Reshaping a helical minibinder against 8-oxo-dGTP diphosphatase

A phenylalanine on one strand of 8-oxo-dGTP diphosphatase sat at the heart of this site, ringed by side chains from a helical minibinder of 94 residues. All structures were models, and calculation rather than experiment decided whether a mutation helped, hurt or preserved binding.

Target sequence: MSDSSSSPRPRRPLARPGFDPATQPWVLANDSLPAVPTRLLTPESLRGTLSQPSTWTLELSRDTDLRYPGREGAPVPAAVLIPLVTRDNGVSIMLTQRAAHLHDHAGQISFPGGRIELSDSTPEAAALREAQEETGLPSSYVEVLGSMPPYLTATGFSIIPVVSLVRPGFDLAPDAFEVAEVFEVPLSFLMDPANHRLYEARLEDGRVRQYYGMPYGKHFIWGATAGMLRNLYHLLRHGFEPR

Starting binder: SKKKKKIKKYKKKLEEYLEEYEKMDEDGDYDEDDIEDLAEKIVDGVYDVIEENDDEELEDFVYDLLNDAQEIGMSDKDQIELLLEVVESIVESL

Structure prediction before any mutation:
Amino acid sequence: MSDSSSSPRPRRPLARPGFDPATQPWVLANDSLPAVPTRLLTPESLRGTLSQPSTWTLELSRDTDLRYPGREGAPVPAAVLIPLVTRDNGVSIMLTQRAAHLHDHAGQISFPGGRIELSDSTPEAAALREAQEETGLPSSYVEVLGSMPPYLTATGFSIIPVVSLVRPGFDLAPDAFEVAEVFEVPLSFLMDPANHRLYEARLEDGRVRQYYGMPYGKHFIWGATAGMLRNLYHLLRHGFEPR
Amino acid sequence: SKKKKKIKKYKKKLEEYLEEYEKMDEDGDYDEDDIEDLAEKIVDGVYDVIEENDDEELEDFVYDLLNDAQEIGMSDKDQIELLLEVVESIVESL
Repeated sequence: MSDSSSSPRPRRPLARPGFDPATQPWVLANDSLPAVPTRLLTPESLRGTLSQPSTWTLELSRDTDLRYPGREGAPVPAAVLIPLVTRDNGVSIMLTQRAAHLHDHAGQISFPGGRIELSDSTPEAAALREAQEETGLPSSYVEVLGSMPPYLTATGFSIIPVVSLVRPGFDLAPDAFEVAEVFEVPLSFLMDPANHRLYEARLEDGRVRQYYGMPYGKHFIWGATAGMLRNLYHLLRHGFEPR
Repeated sequence: SKKKKKIKKYKKKLEEYLEEYEKMDEDGDYDEDDIEDLAEKIVDGVYDVIEENDDEELEDFVYDLLNDAQEIGMSDKDQIELLLEVVESIVESL
């Protein structure tokens, strides 16, 4: 005997039907922009660049300007760790693929991070705490190099990207409930604008969204994560060359 | 207003769901299905507000908000709390 008075309604996704960010039209975002030379992607050059950054141009989020009424005010403060792992074959960036539990929000590629809590002494502390919680990355392996300017989203996040070097030899213990996969992408790949695509999606209501996408194997890095990587590219392409 | 009363009803539902989540977390007796079921209740509640108010902008905003929250690594619990904050802000603006 059923103890239900009615069948539950079918699940209704919050995702836009037919929208797949990886399949939208795009153009290369490489107009007159060179790859960062590999000599500027060594740990020594990275330390130099982050300690005395030259003038560079910050790209703002390309999200819509529309805001929902009643959601105005101070941004939600957040921090992410950009972990530059030193490997024998060059520096890589560690990224996570989120485990999807909230309806239809599967598989987002992101840096480890989260909200800055009142107990965090600095945005850097928040980024390190979140990285350890999500991946098990011990902070003893992490050398913070510096922070980039906040990346602001149309939804109200203010994300401080904390750039760091990570010494190899760590053991990860990812929180499998929150993180489906931890993987690495060569820094040289992400610092080459031949791999930067500027996507344009036309929504059903006629609005147009623009976002960066950076496909790498089976992974599609896009949205705010790609936007922060694009800004890292601008920072590093004017990087410090040791004498 | 009618919109304000409906949104306050949804806010009460979110608070009940957050309490349910916190009890699961404290007891440690939950799995992926329990969290997914709770997320579905939250999503259905947001959709009900949208449907009653014909507010496609709210649907898009919530989608983008949760996508951004995922991109900064927020836990499911933190995402539920964020949705509660958003609903409270909307109620205050009405």

That phenylalanine, F157, was enclosed by binder residues L65, D68, A69, I72, M74 and L82. The binder's third helix made most of the contacts, while its second ran beside the target's arginine-rich N-terminal loop. Each step mutated the best design so far, the template, and was compared with it.

The first step was D44E, in the second helix, where the aspartate only grazed target R12. Predicted binding was essentially unchanged. The glutamate found no lasting partner, so the extra reach apparently offered little, and the starting design remained the template.

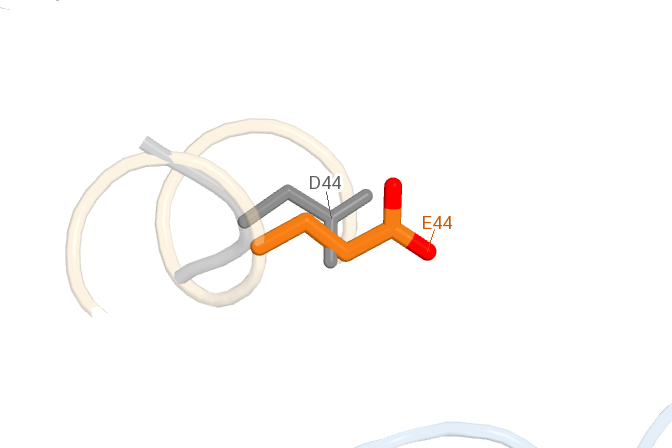
D44E in close-up, with the old side chain gray and the new one orange; target residues, blue in these views, are too distant to appear here. Each close-up shows one of several predicted models, with close polar atoms joined by dashes; the text goes by what most predictions agree on, which may be fewer bonds.

Next came I35D/M74W. I35 had rested against target F177, and M74, in the loop after the third helix, against R115 and F157. The pair was computed to be neutral and was not kept. D35 lost hold of the target, whereas W74 retained the methionine's partners and added V76 and G114. A gain may have offset a loss, or neither may have mattered much.

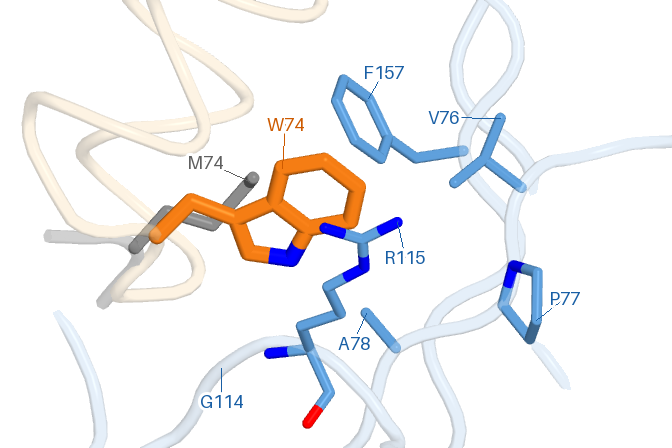
M74W with target V76, P77, A78, G114, R115 and F157.

S93T altered a serine near the binder's C-terminus that brushed target P69 and G70. The predicted stability of the complex held steady, as did the template. Threonine merely skimmed G70, probably too peripheral for an added methyl group to count.

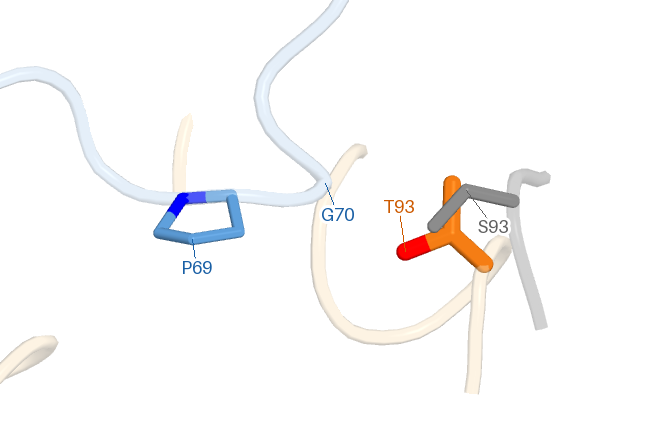
S93T beside target P69 and G70.

In L66E/D76N, the third-helix leucine had scarcely reached target L14, while D76, in the fourth helix, hydrogen-bonded to H101 and lay near the like-charged E178. This was predicted to leave binding about level. E66 met H103, and N76 contacted H101, F177 and E178, hydrogen-bonding to the last two. Relief of repulsion might have been cancelled by the new charge at 66, and neither mutation went forward.

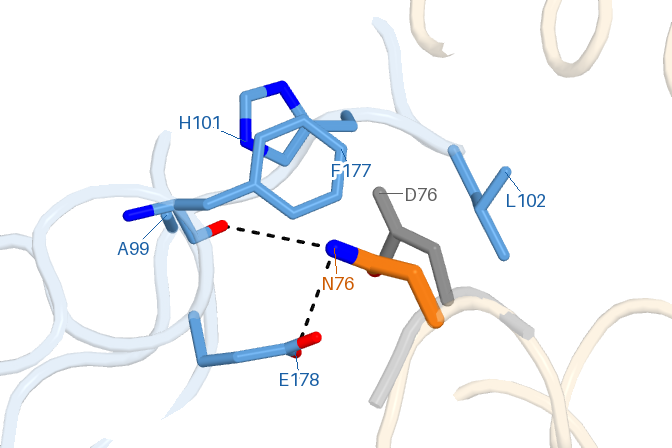
D76N among target A99, H101, L102, F177 and E178.

E57F/E85Q replaced one glutamate that leaned on target Y68 and another that formed a salt bridge with R115. The calculation showed no clear preference, so the template stayed. F57 settled against target L66 and R207, while Q85 gave up the salt bridge and only grazed G70 and R71, plausibly an even trade.

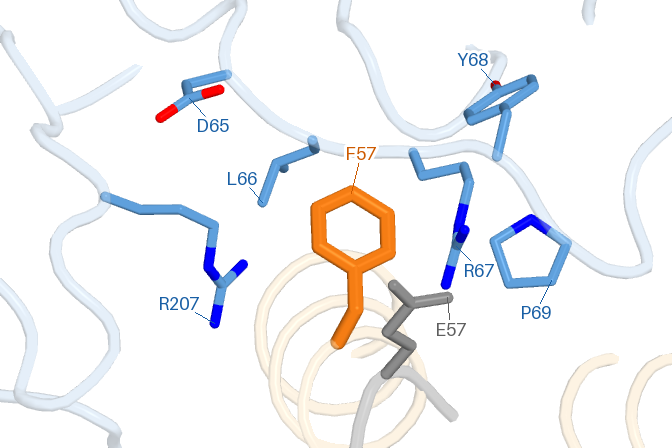
E57F with target D65, L66, R67, Y68, P69 and R207.

D60E/Q70N involved two third-helix residues. D60 had salt bridges to target R16 and R207, close to the acidic D205, and Q70 lay against Q108. Their replacement was predicted neither to strengthen nor to weaken binding, and was dropped. E60 lost R16 but still paired with R207 near D205, and N70 shifted to R98 and H103. The contacts seemed to have been rearranged without net benefit.

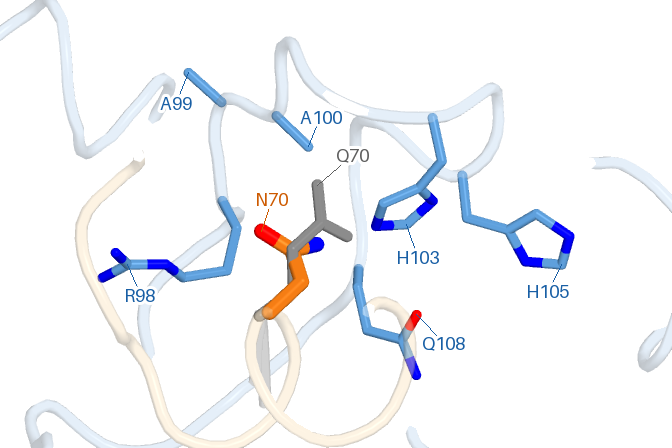
Q70N with target R98, A99, A100, H103, H105 and Q108.

E71Q stood alone, near the end of the third helix. The glutamate had fitted against target Q108, G223 and A224, hydrogen-bonding to the A224 backbone. The mutation was predicted to strengthen binding and entered the template. Q71 kept that bond and added one to Q108 and another, through its own backbone, to T225. The glutamate had had no salt bridge to repay the cost of shedding water, so a neutral group of similar size probably sat there more comfortably.

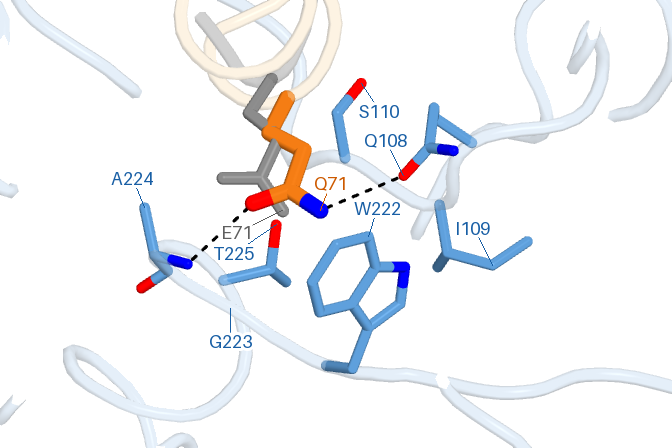
E71Q with target Q108, I109, S110, W222, G223, A224 and T225.

E32P/D76P followed. In the new template, second-helix E32 touched target H101, while D76 lay against H101 and L102 and bonded through its backbone to E178, despite their like charges. The prolines were computed to make little difference and were not retained. P32 had no persistent contact, and P76 met H101 and F177. Lacking an amide hydrogen, proline could not donate a backbone bond, which may have offset the removal of repulsion.

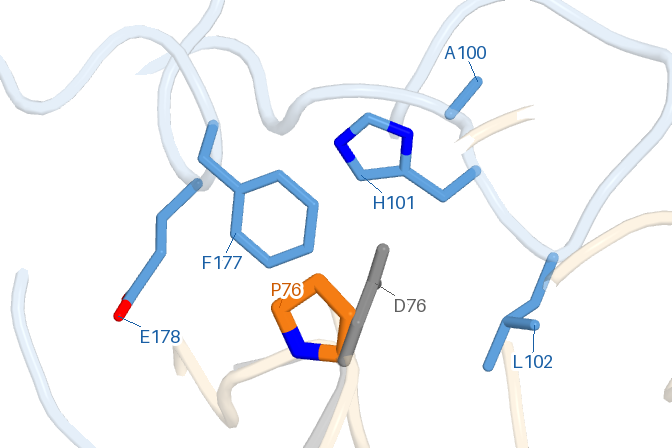
D76P near target A100, H101, L102, F177 and E178.

Y63F/Q71F changed a third-helix tyrosine that bonded to the target's P13 backbone and touched L14 and A15, along with the glutamine bonded to Q108, A224 and T225. Predicted binding was preserved, leaving the template in place. F63 moved to F19, and F71 lay against Q108, W222, G223 and A224. That a ring could stand in at 71, at least in this pairing, suggested that losing the charge had mattered more than particular hydrogen bonds.

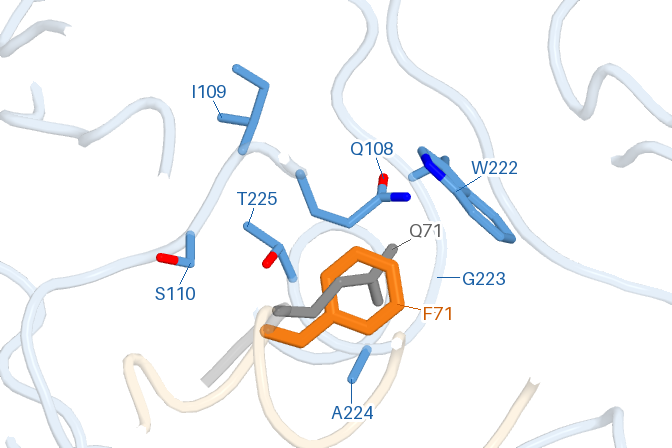
Q71F with target Q108, I109, S110, W222, G223, A224 and T225.

The next step was E32Q/Q70L, where E32 had contacted target H101 and Q70 had contacted Q108. Together they were predicted to stabilize the complex, and both joined the template. Q32 hardly reached H101, but L70 nestled among R98, A100, H103 and Q108. Leucine could plausibly cover the nonpolar parts of these side chains without burying a polar group of its own, although the two mutations were not separated.

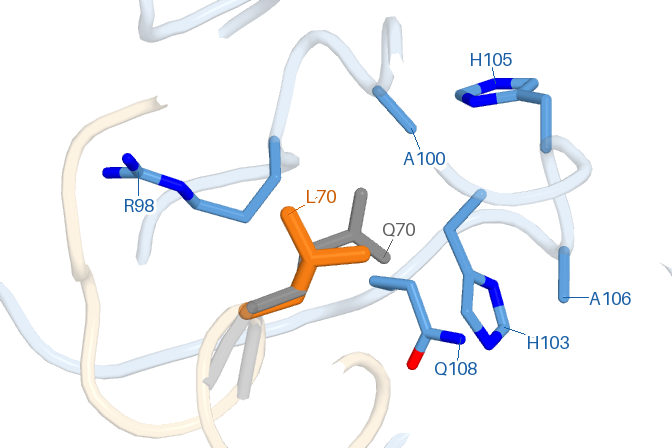
Q70L among target R98, A100, H103, H105, A106 and Q108.

Q32A then trimmed the glutamine that skimmed target H101. The computed effect was negligible, and Q32 stayed. Alanine made no steady contact, implying that the glutamine side chain itself contributed little, though removing the original charge might still have helped.

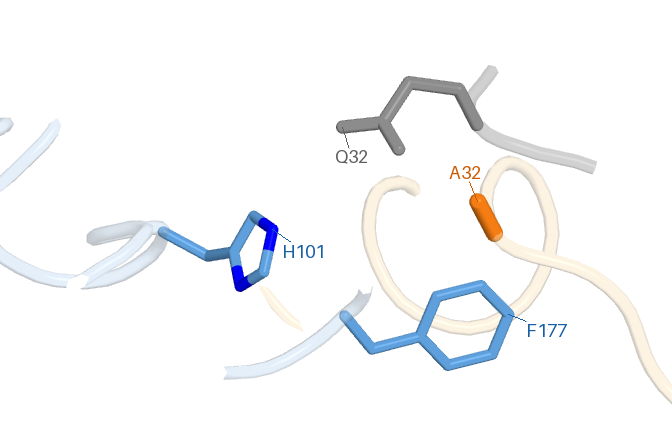
Q32A near target H101 and F177.

I35A/D76A shortened two residues that both touched target H101 and F177; D76 also hydrogen-bonded to H101 and, through its backbone, to the like-charged E178. The complex was predicted to be about as stable as before, and the template was unchanged. A35 still reached F177, while A76 kept only the backbone bond. Lost packing may have balanced the reduced repulsion.

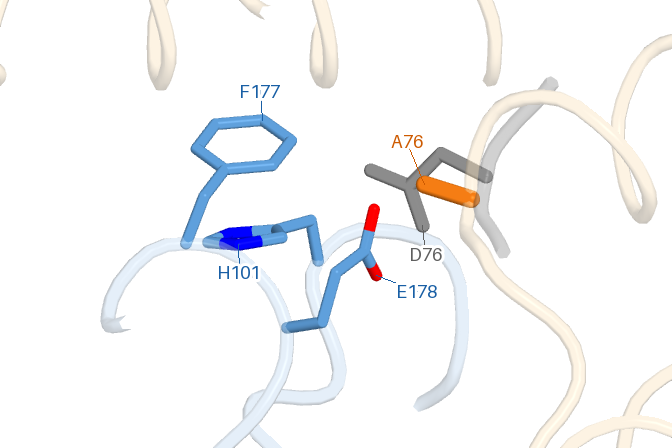
D76A with target H101, F177 and E178.

E57K/L70K introduced lysines for a glutamate that grazed target Y68 and the leucine lying among R98, A100, H103 and Q108. This was computed to be unfavorable and was discarded. K57 remained marginal, while K70 kept only R98 and Q108. Poorer packing and a positive charge beside R98 offered a likely explanation, though a longer-range effect of K57 could not be excluded.

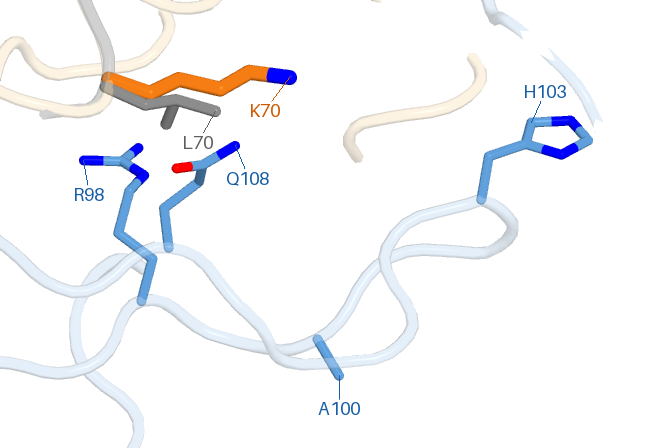
L70K with target R98, A100, H103 and Q108.

In V43A/D76I, the second-helix valine had touched target P13, L14 and L102, and the aspartate still sat against H101 and F177, near E178. The combination was predicted to improve binding and became the template. A43 contacted R12 and L14, and binder V46 gained a contact with L14. I76 lay against both rings and kept the backbone bond to E178. Earlier pairs containing asparagine, proline or alanine at 76 had shown no gain, so removing the charge was perhaps insufficient. Isoleucine's nonpolar bulk with an intact backbone bond may have helped, as may the smaller residue at 43.

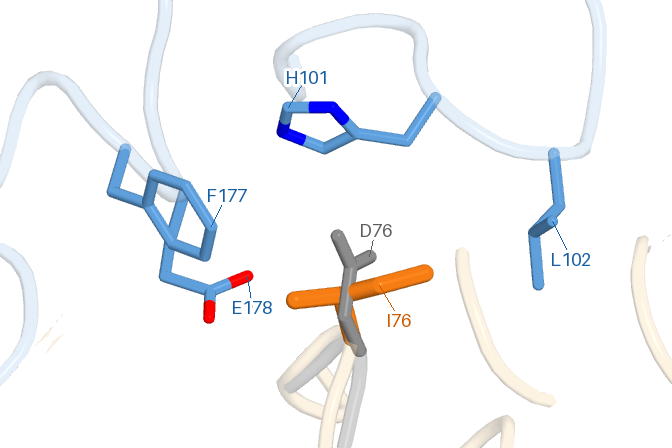
D76I with target H101, L102, F177 and E178.

Y47F/L70N altered a second-helix tyrosine that touched target R11 and L14 and bonded to the P13 backbone, and the leucine contacting R98, H103 and Q108. The pair was predicted to impair binding and was not adopted. F47 touched R12 and L14 but lacked the hydrogen bond. N70 bonded to R98 and touched H103 but lost Q108, and binder D68 lost its bond to T153. Asparagine had earlier looked comparable to glutamine at 70, consistent with both falling short of leucine, but the missing tyrosine hydroxyl could also have contributed.

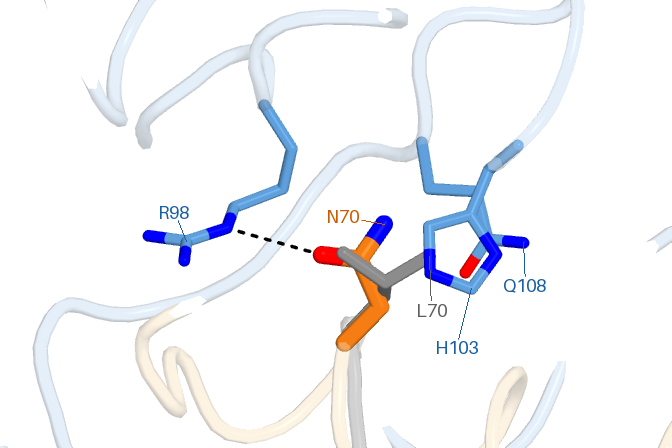
L70N beside target R98, H103 and Q108.

The best design therefore carried E32Q/V43A/Q70L/E71Q/D76I. It was predicted to bind far better than the starting design, with a confidently modelled interface.

Final binder: SKKKKKIKKYKKKLEEYLEEYEKMDEDGDYDQDDIEDLAEKIADGVYDVIEENDDEELEDFVYDLLNDALQIGMSIKDQIELLLEVVESIVESL

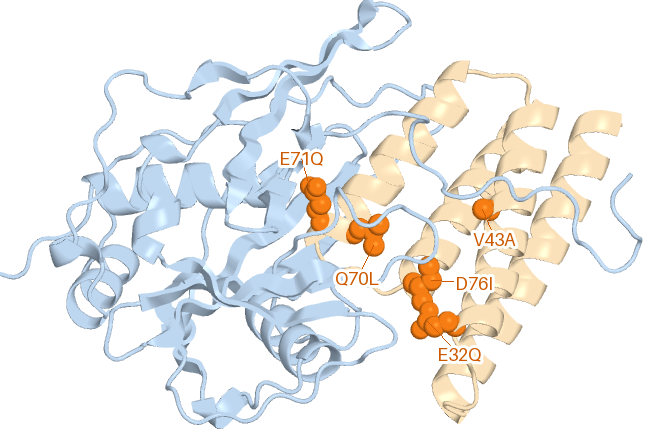
The whole final complex, with the target pale blue, the binder pale orange and the side chains that differ from the start as orange spheres.

The predictions favored a binder that covered target F157 with nonpolar side chains at 65, 72, 74 and 82, with D68 bonding to T153 and T155. Around that core, F61 met the loop bearing target Y68, Y47 and Y63 lay along the N-terminal loop, and acids at 44, 48, 51, 60, 64 and 85 paired with target arginines. Most of these contacts came from the models alone and were never probed by mutation.

The clearest predicted preference was for an uncharged residue at binder position 71, the only gain isolated by a single mutation. Paired mutations pointed to leucine at 70 beside target R98, H103 and Q108, and to isoleucine at 76 against H101 and F177, accompanied by alanine at 43. The predictions argued against glutamate at 71 and, less directly, against lysine or asparagine at 70, an acid at 76 and loss of the hydroxyl at 47. Modest changes at peripheral positions 44 and 93, or trimming the glutamine at 32, offered little.